Nanobody recognition of a helical, acidic and aromatic protein surface

The surface covered by the binder is mostly helical and combines two kinds of chemistry. Exposed aromatic and aliphatic side chains form a greasy face, while acidic residues lie along and beside it, with a lysine near one edge. The target is a putative zinc-finger domain-containing protein from an Elusimicrobiota bacterium, and the chain shown may be one domain of it. The binder is a nanobody, a single antibody domain that reaches its target mainly through three loops, CDR1 to CDR3. Both chains are numbered sequentially from their first residue.

Target sequence: MIIRCKDILNLLSDFFDDELDFKEEEFLFDHLYQCHRCLQIYNSYKQMLDLFHSLKPIKLEEDMRRSFHKWLHIEIKQIVIKKKYKKL

Starting nanobody: QVQLVESGGGLVQAGGSLRLSCAASGFTDSKYRLYWYRQAPGKEREWVAAIYVFLGFTRYADSVKGRFTISRDNAKNTVYLQMNSLKPEDTAVYYCNVFYYISPGLYESYWGQGTQVTVSA

Predicted complex (target, then binder):
Amino acid sequence: MIIRCKDILNLLSDFFDDELDFKEEEFLFDHLYQCHRCLQIYNSYKQMLDLFHSLKPIKLEEDMRRSFHKWLHIEIKQIVIKKKYKKL
Amino acid sequence: QVQLVESGGGLVQAGGSLRLSCAASGFTDSKYRLYWYRQAPGKEREWVAAIYVFLGFTRYADSVKGRFTISRDNAKNTVYLQMNSLKPEDTAVYYCNVFYYISPGLYESYWGQGTQVTVSA
């Protein structure tokens, strides 16, 4: 199965929640090994999760969670647009 | 040739600590995942902890969270499992297992020989 950049956000969410099976994890890792921009998105996602843990057990507000996912979605869209132009 | 060698097992009293090592050789990069498993006599092998080396991420089984810590020494290509607050239920042979990335959809799996951990009451 070929994983596209636009699919990465859902896979990352499931990965951190320990909800991916072995095959889905392999697809995620194959993509992250090959796509630098998605690796950057992974790093940003992990850094945000680590930051929330370091701020004590403060429950994440729904608006903050939605804004973070929106930012990640925009980054993924930019990666897809850049790959389209490189083909030209 | 890839080889994995576990060490650091032994006999310890409940509440004590041990540090296991998995020394890896033959890898050319950091694109691998290393798992710790354990197997008690007559039982199925169970997963204990993982380190996703390329991603810098660690994960633990619920039974060991807060007691065990996995870490890596980049200079020595060695992964450690620090085991604190040991319980008799932790008695088992501990194995390291590596999934090493070759190319998309192609991974190689390697196992160490195991190291015995015995926790007395």

All structures and outcomes here were computed; none was measured in an experiment.

In the starting model, CDR2 supplied most of the greasy contact. Binder Phe54, Leu55 and Phe57 lay against target residues that included Phe15, Phe16, Phe29, Tyr33, Leu39 and Tyr42, while binder Arg59 paired with target Asp18. From CDR3, binder Tyr101 stacked against target Tyr33, and Tyr107 sat near target Glu26 and Asp30. In CDR1, Lys31 and Arg33 touched target Tyr33 and Phe29. Each round below changed the best design so far.

Round 1. The mutation was F57Y, in CDR2, and it came out level in the prediction, so Phe57 was kept. Phe57 packed against target Phe15, Phe16 and Lys46, and Tyr57 did the same. Binder Arg59 also gained a salt bridge with target Glu25. The likely reason for the tie is that both side chains are large and aromatic.

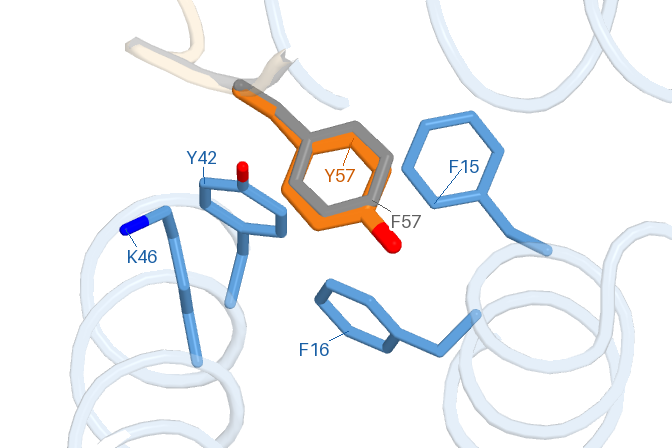
Close-up of F57Y, with the old side chain in gray, the new one in orange and target Phe15, Phe16, Tyr42 and Lys46 in blue. Dashes in these pictures mark polar contacts in a single prediction; a bond that most other predictions lack is treated as absent in the text.

Round 2. Two CDR3 mutations were made together, Y107R + S109N. The pair came out ahead in the prediction and was carried forward. Tyr107 had packed on target Glu26 and Tyr33 and hydrogen-bonded to Asp30. Arg107 instead formed salt bridges with Glu26 and Asp30, and its side chain hydrogen-bonded to the backbone of Glu26. Position 109 had no steady target contact before or after. A positive charge facing two acids probably helped, although the pair was not separated.

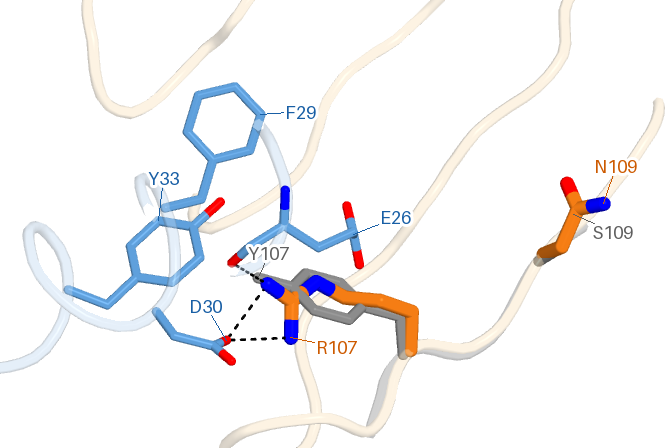
Close-up of Y107R and S109N, with target Glu26, Phe29, Asp30 and Tyr33.

Round 3. G56D altered the CDR2 loop. Ahead in the prediction, it was also carried forward. Both Gly56 and Asp56 only grazed target Lys46, so the listed contacts do not account for the gain. An acidic side chain near a lysine may have been favorable through charge alone.

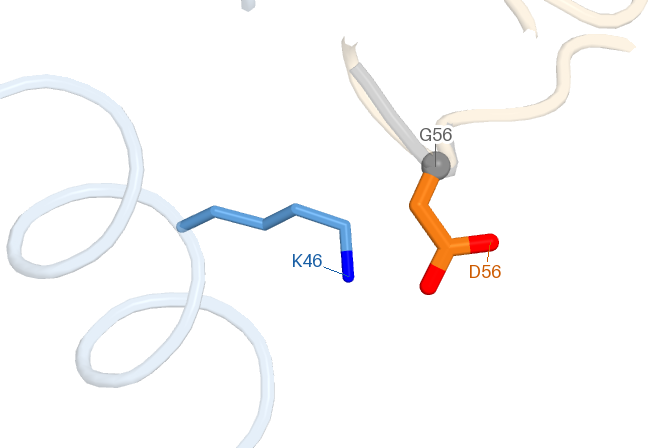
Close-up of G56D, with target Lys46.

Round 4. This round combined Y52N in CDR2 with Y100L + I102V in CDR3. The prediction placed the trio ahead, and all three mutations were carried forward. Tyr52 had packed on target Phe15 and Phe29, whereas Asn52 hydrogen-bonded to target Tyr33. Positions 100 and 102 made no steady contact in either version. Elsewhere, binder Leu55 lost its packing on Phe15, and binder Phe99 lost its packing on Phe22. The contacts therefore do not clearly explain the improvement, nor can it be assigned to one mutation.

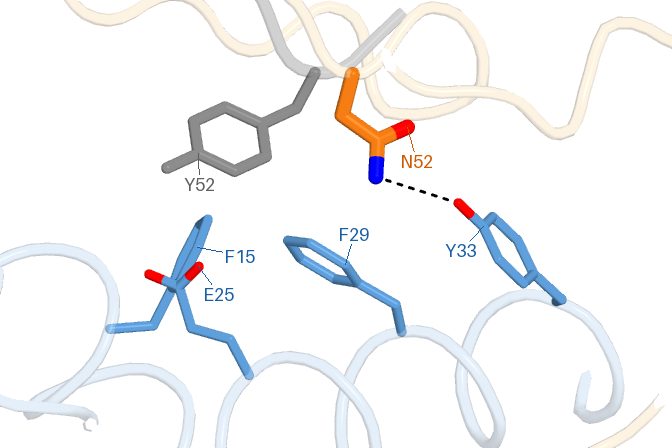
Close-up of Y52N, with target Phe15, Glu25, Phe29 and Tyr33.

Round 5. Y101K + P104R, both in CDR3, came out far behind in the prediction, and neither was kept. Tyr101 had packed on target Tyr33, while Pro104 lightly touched Asp30 and Gln34. The variant gave no binding arrangement that could be trusted, so its new contacts cannot be read. Loss of the aromatic ring at 101 is a reasonable suspect, but the two mutations were not tested apart here.

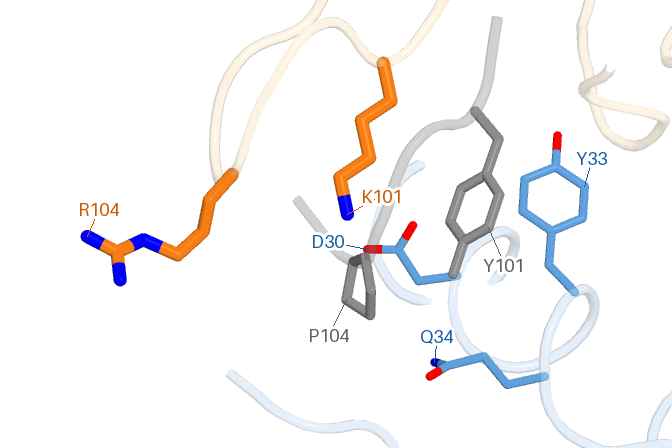
Close-up of Y101K and P104R, the variant laid onto the earlier design's pose, with target Asp30, Tyr33 and Gln34.

Round 6. Y32A in CDR1 was joined by P104D + R107N in CDR3; together they fell far behind in the prediction and were dropped. Arg107 had held target Glu26 and Asp30 through salt bridges, but Asn107 only brushed Glu26. The light contacts of Tyr32 and Pro104 disappeared, as did the backbone hydrogen bond from binder Gly105 to Asp30. New packing by Leu55, Phe57 and Arg59 did not compensate. Losing the positive charge at 107 probably contributed.

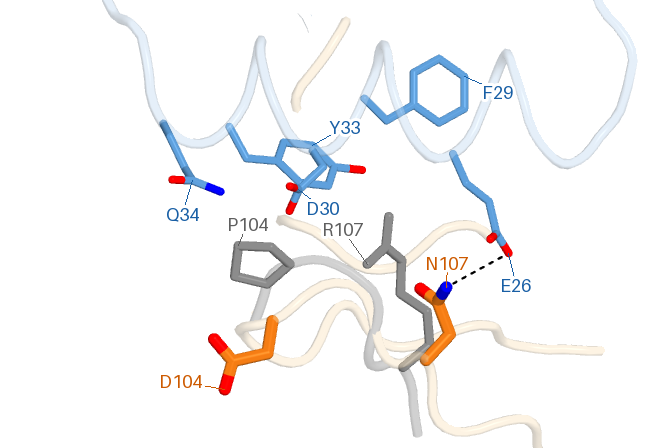
Close-up of R107N and P104D, with target Glu26, Phe29, Asp30, Tyr33 and Gln34.

Round 7. K31R in CDR1 and R107M in CDR3 came out behind in the prediction, so Lys31 and Arg107 stayed. Arg31 still packed on target Tyr33 but lost the hydrogen bond that Lys31 made to that residue's backbone. Met107 had no steady contact, where Arg107 had engaged Glu26 and Asp30. An uncharged side chain cannot form those salt bridges, which may explain part of the drop.

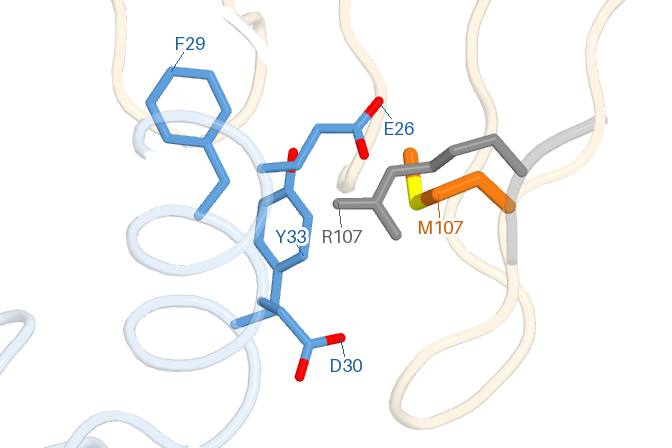
Close-up of R107M, with target Glu26, Phe29, Asp30 and Tyr33.

Round 8. N52D, a single mutation in CDR2, came out far behind in the prediction and was not kept. Asp52 preserved the hydrogen bond to target Tyr33 and even packed on it. Binder Leu55 also gained packing on Tyr33, and Asp56 gained a salt bridge with Lys46. These contacts do not explain the loss; a new negative charge near an acidic surface is one possible cause.

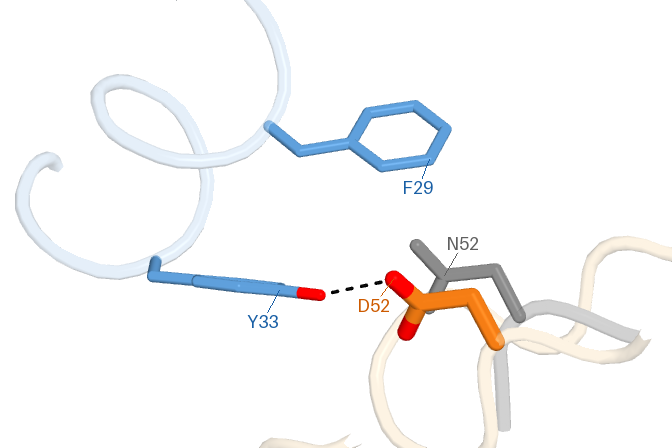
Close-up of N52D, with target Phe29 and Tyr33.

Round 9. N52W + F54M in CDR2 were combined with Y101F in CDR3. Far behind in the prediction, the set was rejected. Trp52 packed on target Phe29 but gave up Asn52's hydrogen bond to Tyr33. Met54 kept the packing on Tyr33 and lost that on Leu39, while Phe101 still packed on Tyr33. The weaker greasy contact at 54 and the lost polar contact at 52 may both have mattered, but the set does not separate them.

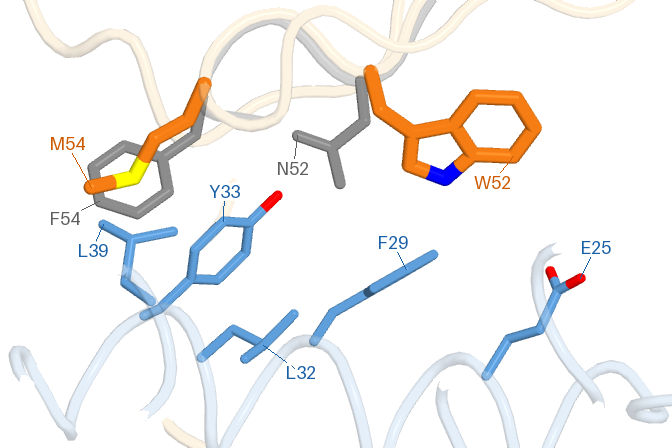
Close-up of F54M and N52W, with target Glu25, Phe29, Leu32, Tyr33 and Leu39.

Round 10. Y32P in CDR1 and R59E in CDR2 came out far behind in the prediction, and both were discarded. Arg59 had formed salt bridges with target Asp18 and Glu25, and its side chain hydrogen-bonded to the backbone of Phe15. Tyr32 had only light contact with Tyr33. No dependable arrangement emerged for the variant. Placing Glu59 opposite two acids would be expected to cause repulsion, though Y32P may also have contributed.

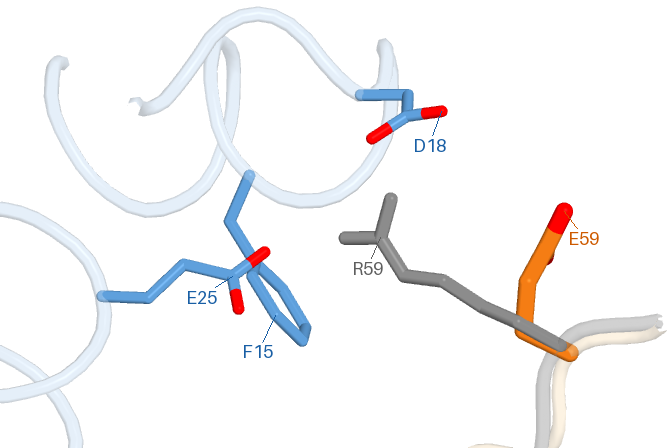
Close-up of R59E, the variant laid onto the earlier design's pose, with target Phe15, Asp18 and Glu25.

Round 11. L55I + F57V in CDR2 and P104N in CDR3 were tried together, and the prediction put them far behind; none was retained. The nanobody settled in a different pose. Ile55 merely grazed target Phe16 and Asp17, Val57 had no steady contact, and Asn104 lightly touched Tyr33 and Leu39. Before, Leu55 had packed on Phe29, Leu32 and Tyr42, and Phe57 on Phe15 and Phe16. The smaller, non-aromatic Val57 may have weakened the hold, but the shared change prevents a firm assignment.

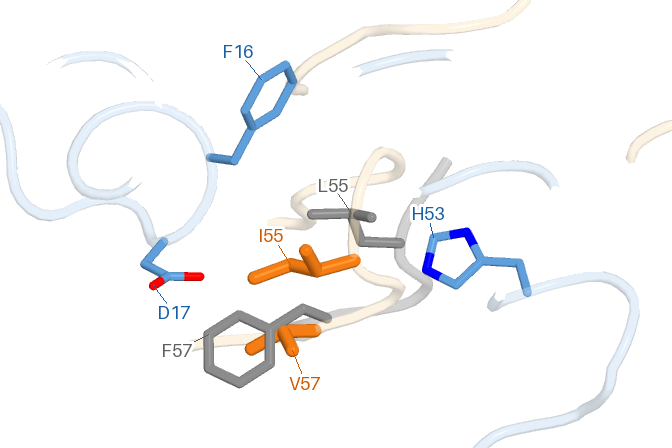
Close-up of L55I and F57V, the old binder laid onto the new pose, with target Phe16, Asp17 and His53.

Round 12. Y101L, alone in CDR3, came out far behind in the prediction, and Tyr101 was restored. Leu101 packed on target Tyr33 and also on Phe29, so greasy contact was not missing. However, the hydrogen bonds from binder Lys31 and Asn52 to Tyr33 were lost. The result suggests that an aromatic side chain suits this position better than an aliphatic one.

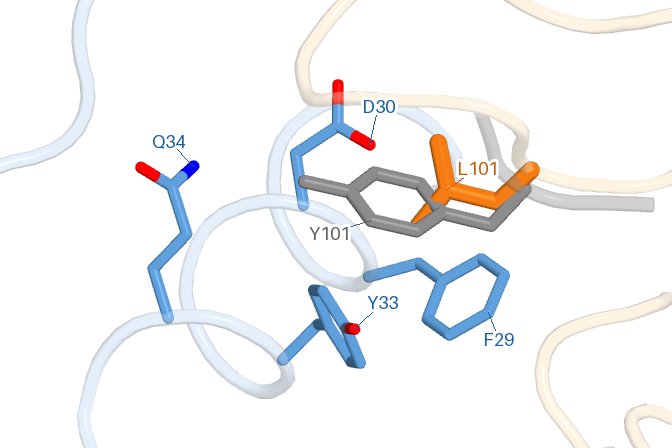
Close-up of Y101L, with target Phe29, Asp30, Tyr33 and Gln34.

Round 13. F54N, a lone CDR2 mutation, finished far behind in the prediction and was not adopted. Phe54 had packed on target Tyr33 and Leu39. With Asn54, the model offered no reliable placement. A small polar side chain is probably a poor substitute for a large greasy one against these residues.

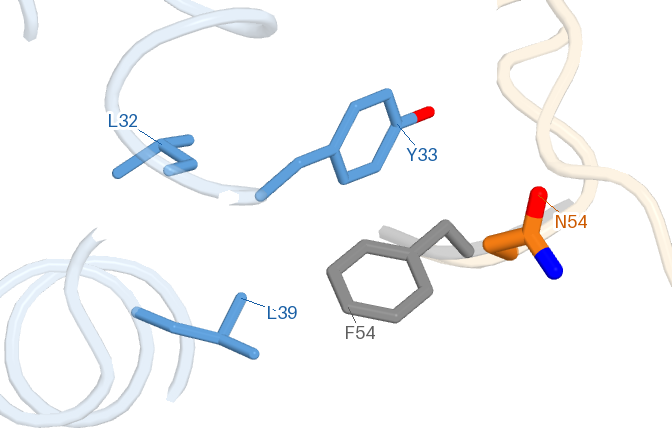
Close-up of F54N, with target Leu32, Tyr33 and Leu39.

Round 14. Y101R, again a single CDR3 mutation, came out far behind in the prediction, leaving Tyr101 in place. Tyr101's packing on target Tyr33 had no trustworthy replacement, because the variant's pose was uncertain. Although Asp30 is nearby, a positive charge apparently did not make up for the missing aromatic ring.

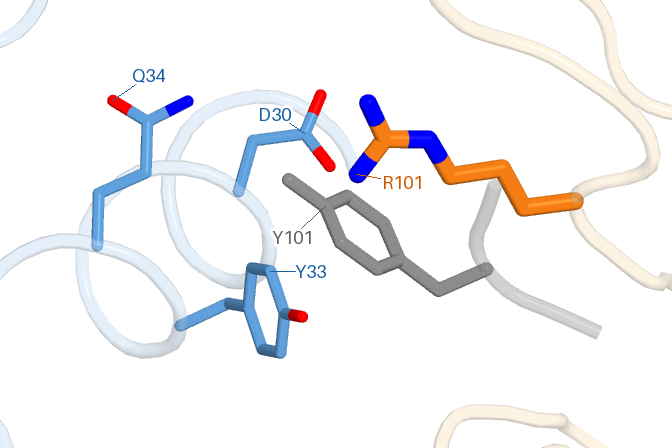
Close-up of Y101R, with target Asp30, Tyr33 and Gln34.

Round 15. The CDR2 trio N52F + F57L + R59G came out far behind in the prediction and was rejected. It put at risk Asn52's hydrogen bond to target Tyr33, Phe57's packing on Phe15 and Phe16, and Arg59's salt bridges with Asp18 and Glu25. The modelled arrangement was too uncertain to show what replaced them. Gly59 has no charged side chain to pair with the acids, a likely cost, but the three effects cannot be separated.

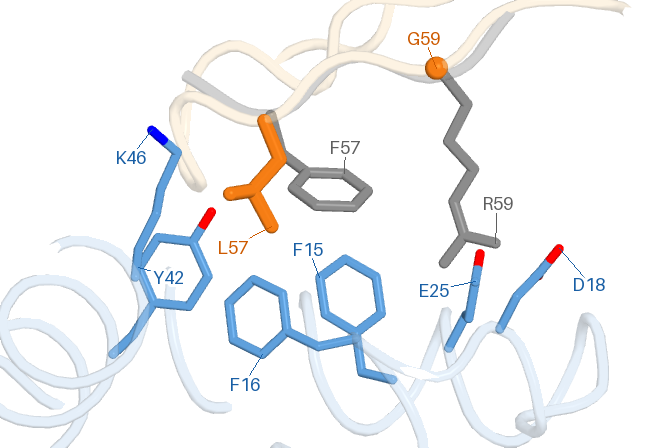
Close-up of F57L and R59G, the variant laid onto the earlier design's pose, with target Phe15, Phe16, Asp18, Glu25, Tyr42 and Lys46.

Round 16. K31R + Y32L in CDR1 accompanied R107W in CDR3. Their combined result was far behind in the prediction, and none was kept. Trp107 packed on target Glu26, Phe29 and Tyr33 and hydrogen-bonded to Asp30, but could not replace Arg107's salt bridges. Arg31 lost Lys31's hydrogen bond to the backbone of Tyr33, and Leu32 made no steady contact. Since binder Arg33, Tyr35 and Leu55 gained packing, the contacts give only a partial explanation; the lost charge at 107 may be part of it.

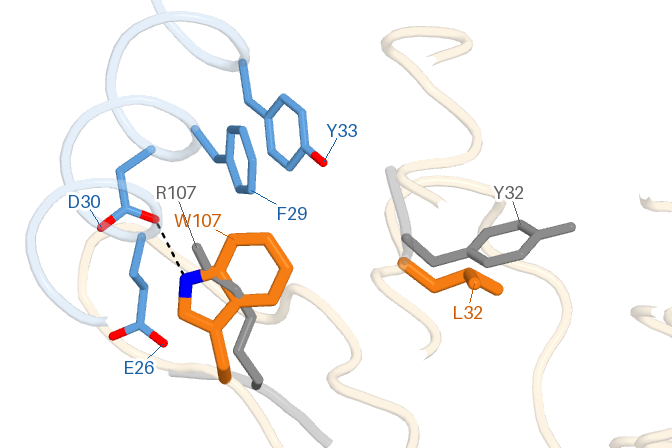
Close-up of R107W and Y32L, with target Glu26, Phe29, Asp30 and Tyr33.

Round 17. L55I in CDR2 was paired with Y101F + G105F in CDR3, and the combination came out behind in the prediction; it was dropped. Ile55 reproduced every listed contact of Leu55, including the backbone hydrogen bond to target Tyr42. Phe101 packed on Asp30, Tyr33 and Gln34. By contrast, Phe105 lost Gly105's backbone hydrogen bond to Asp30, and Arg107 lost its salt bridge with Glu26. The bulk added at 105 may have disturbed this region.

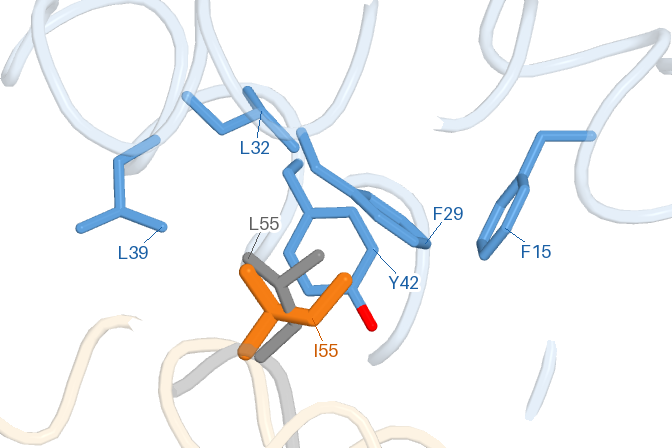
Close-up of L55I, with target Phe15, Phe29, Leu32, Leu39 and Tyr42.

Round 18. D56G reversed an earlier CDR2 mutation by itself. It came out behind in the prediction, so Asp56 remained. Asp56 had made a backbone hydrogen bond to target Lys46, which Gly56 only grazed. Binder Arg59 also lost its packing on Asp18 and its hydrogen bond to the backbone of Phe15. Removing a negative charge near Lys46 probably played a part.

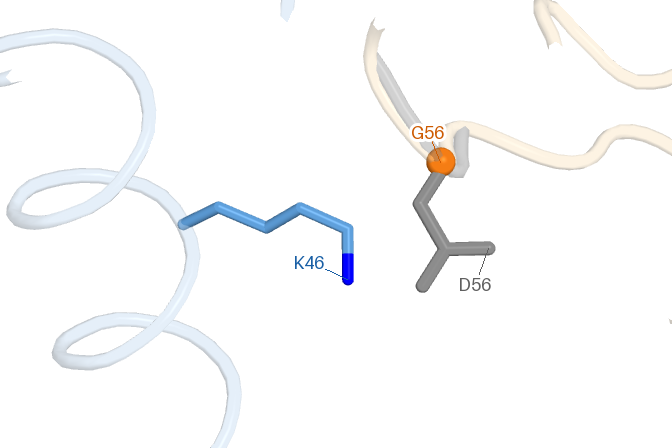
Close-up of D56G, with target Lys46.

The overall best was the design reached in round 4, carrying Y52N, G56D, Y100L, I102V, Y107R and S109N. It came out far ahead of the starting nanobody in the prediction, with moderate confidence in its modelled interface.

Final nanobody: QVQLVESGGGLVQAGGSLRLSCAASGFTDSKYRLYWYRQAPGKEREWVAAINVFLDFTRYADSVKGRFTISRDNAKNTVYLQMNSLKPEDTAVYYCNVFLYVSPGLRENYWGQGTQVTVSA

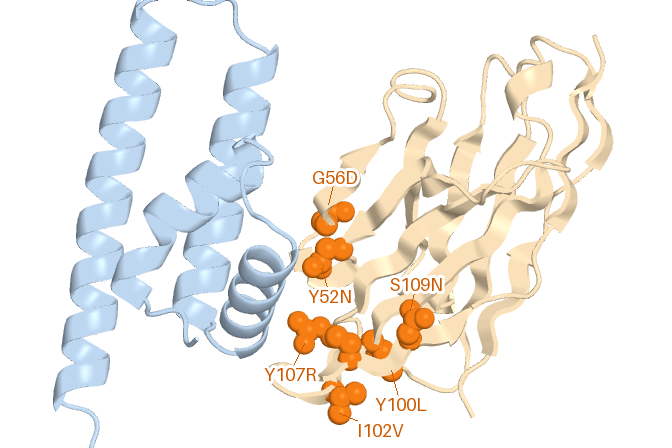
The whole final complex, with the target in pale blue, the binder in pale orange and the side chains that differ from the start as orange spheres.

What this target wants from a binder, as far as the predictions favor it, is a greasy core framed by well-placed charges. Tyr101 and Phe54 have the clearest support: single mutations to leucine or arginine at 101, and to asparagine at 54, all came out far behind. Both positions favor a large aromatic side chain against target Tyr33. Position 57 also seems to favor an aromatic ring, since tyrosine matched phenylalanine, while valine and leucine appeared only in losing combinations. Leu55 belongs to the same core, but isoleucine could reproduce its contacts, so the preference there is less certain.

Around that core, the predictions favor arginine at 107 facing target Glu26 and Asp30, and arginine at 59 facing Asp18 and Glu25. Neutral replacements at 107, and a neutral or acidic one at 59, came out behind, always alongside other mutations. Asp56 suits the neighborhood of Lys46, as mutations in both directions indicated. Asn52 is preferred to aspartate, though the contacts do not show why. Lys31 and Gly105 are best kept provisionally, because their replacements were tested only in combinations.

The main things to avoid are losing the aromatic ring at 101, putting a small polar residue at 54, and placing negative charge at 52 or, probably, 59. More contact is not a sufficient guide: several variants gained packing and still came out behind.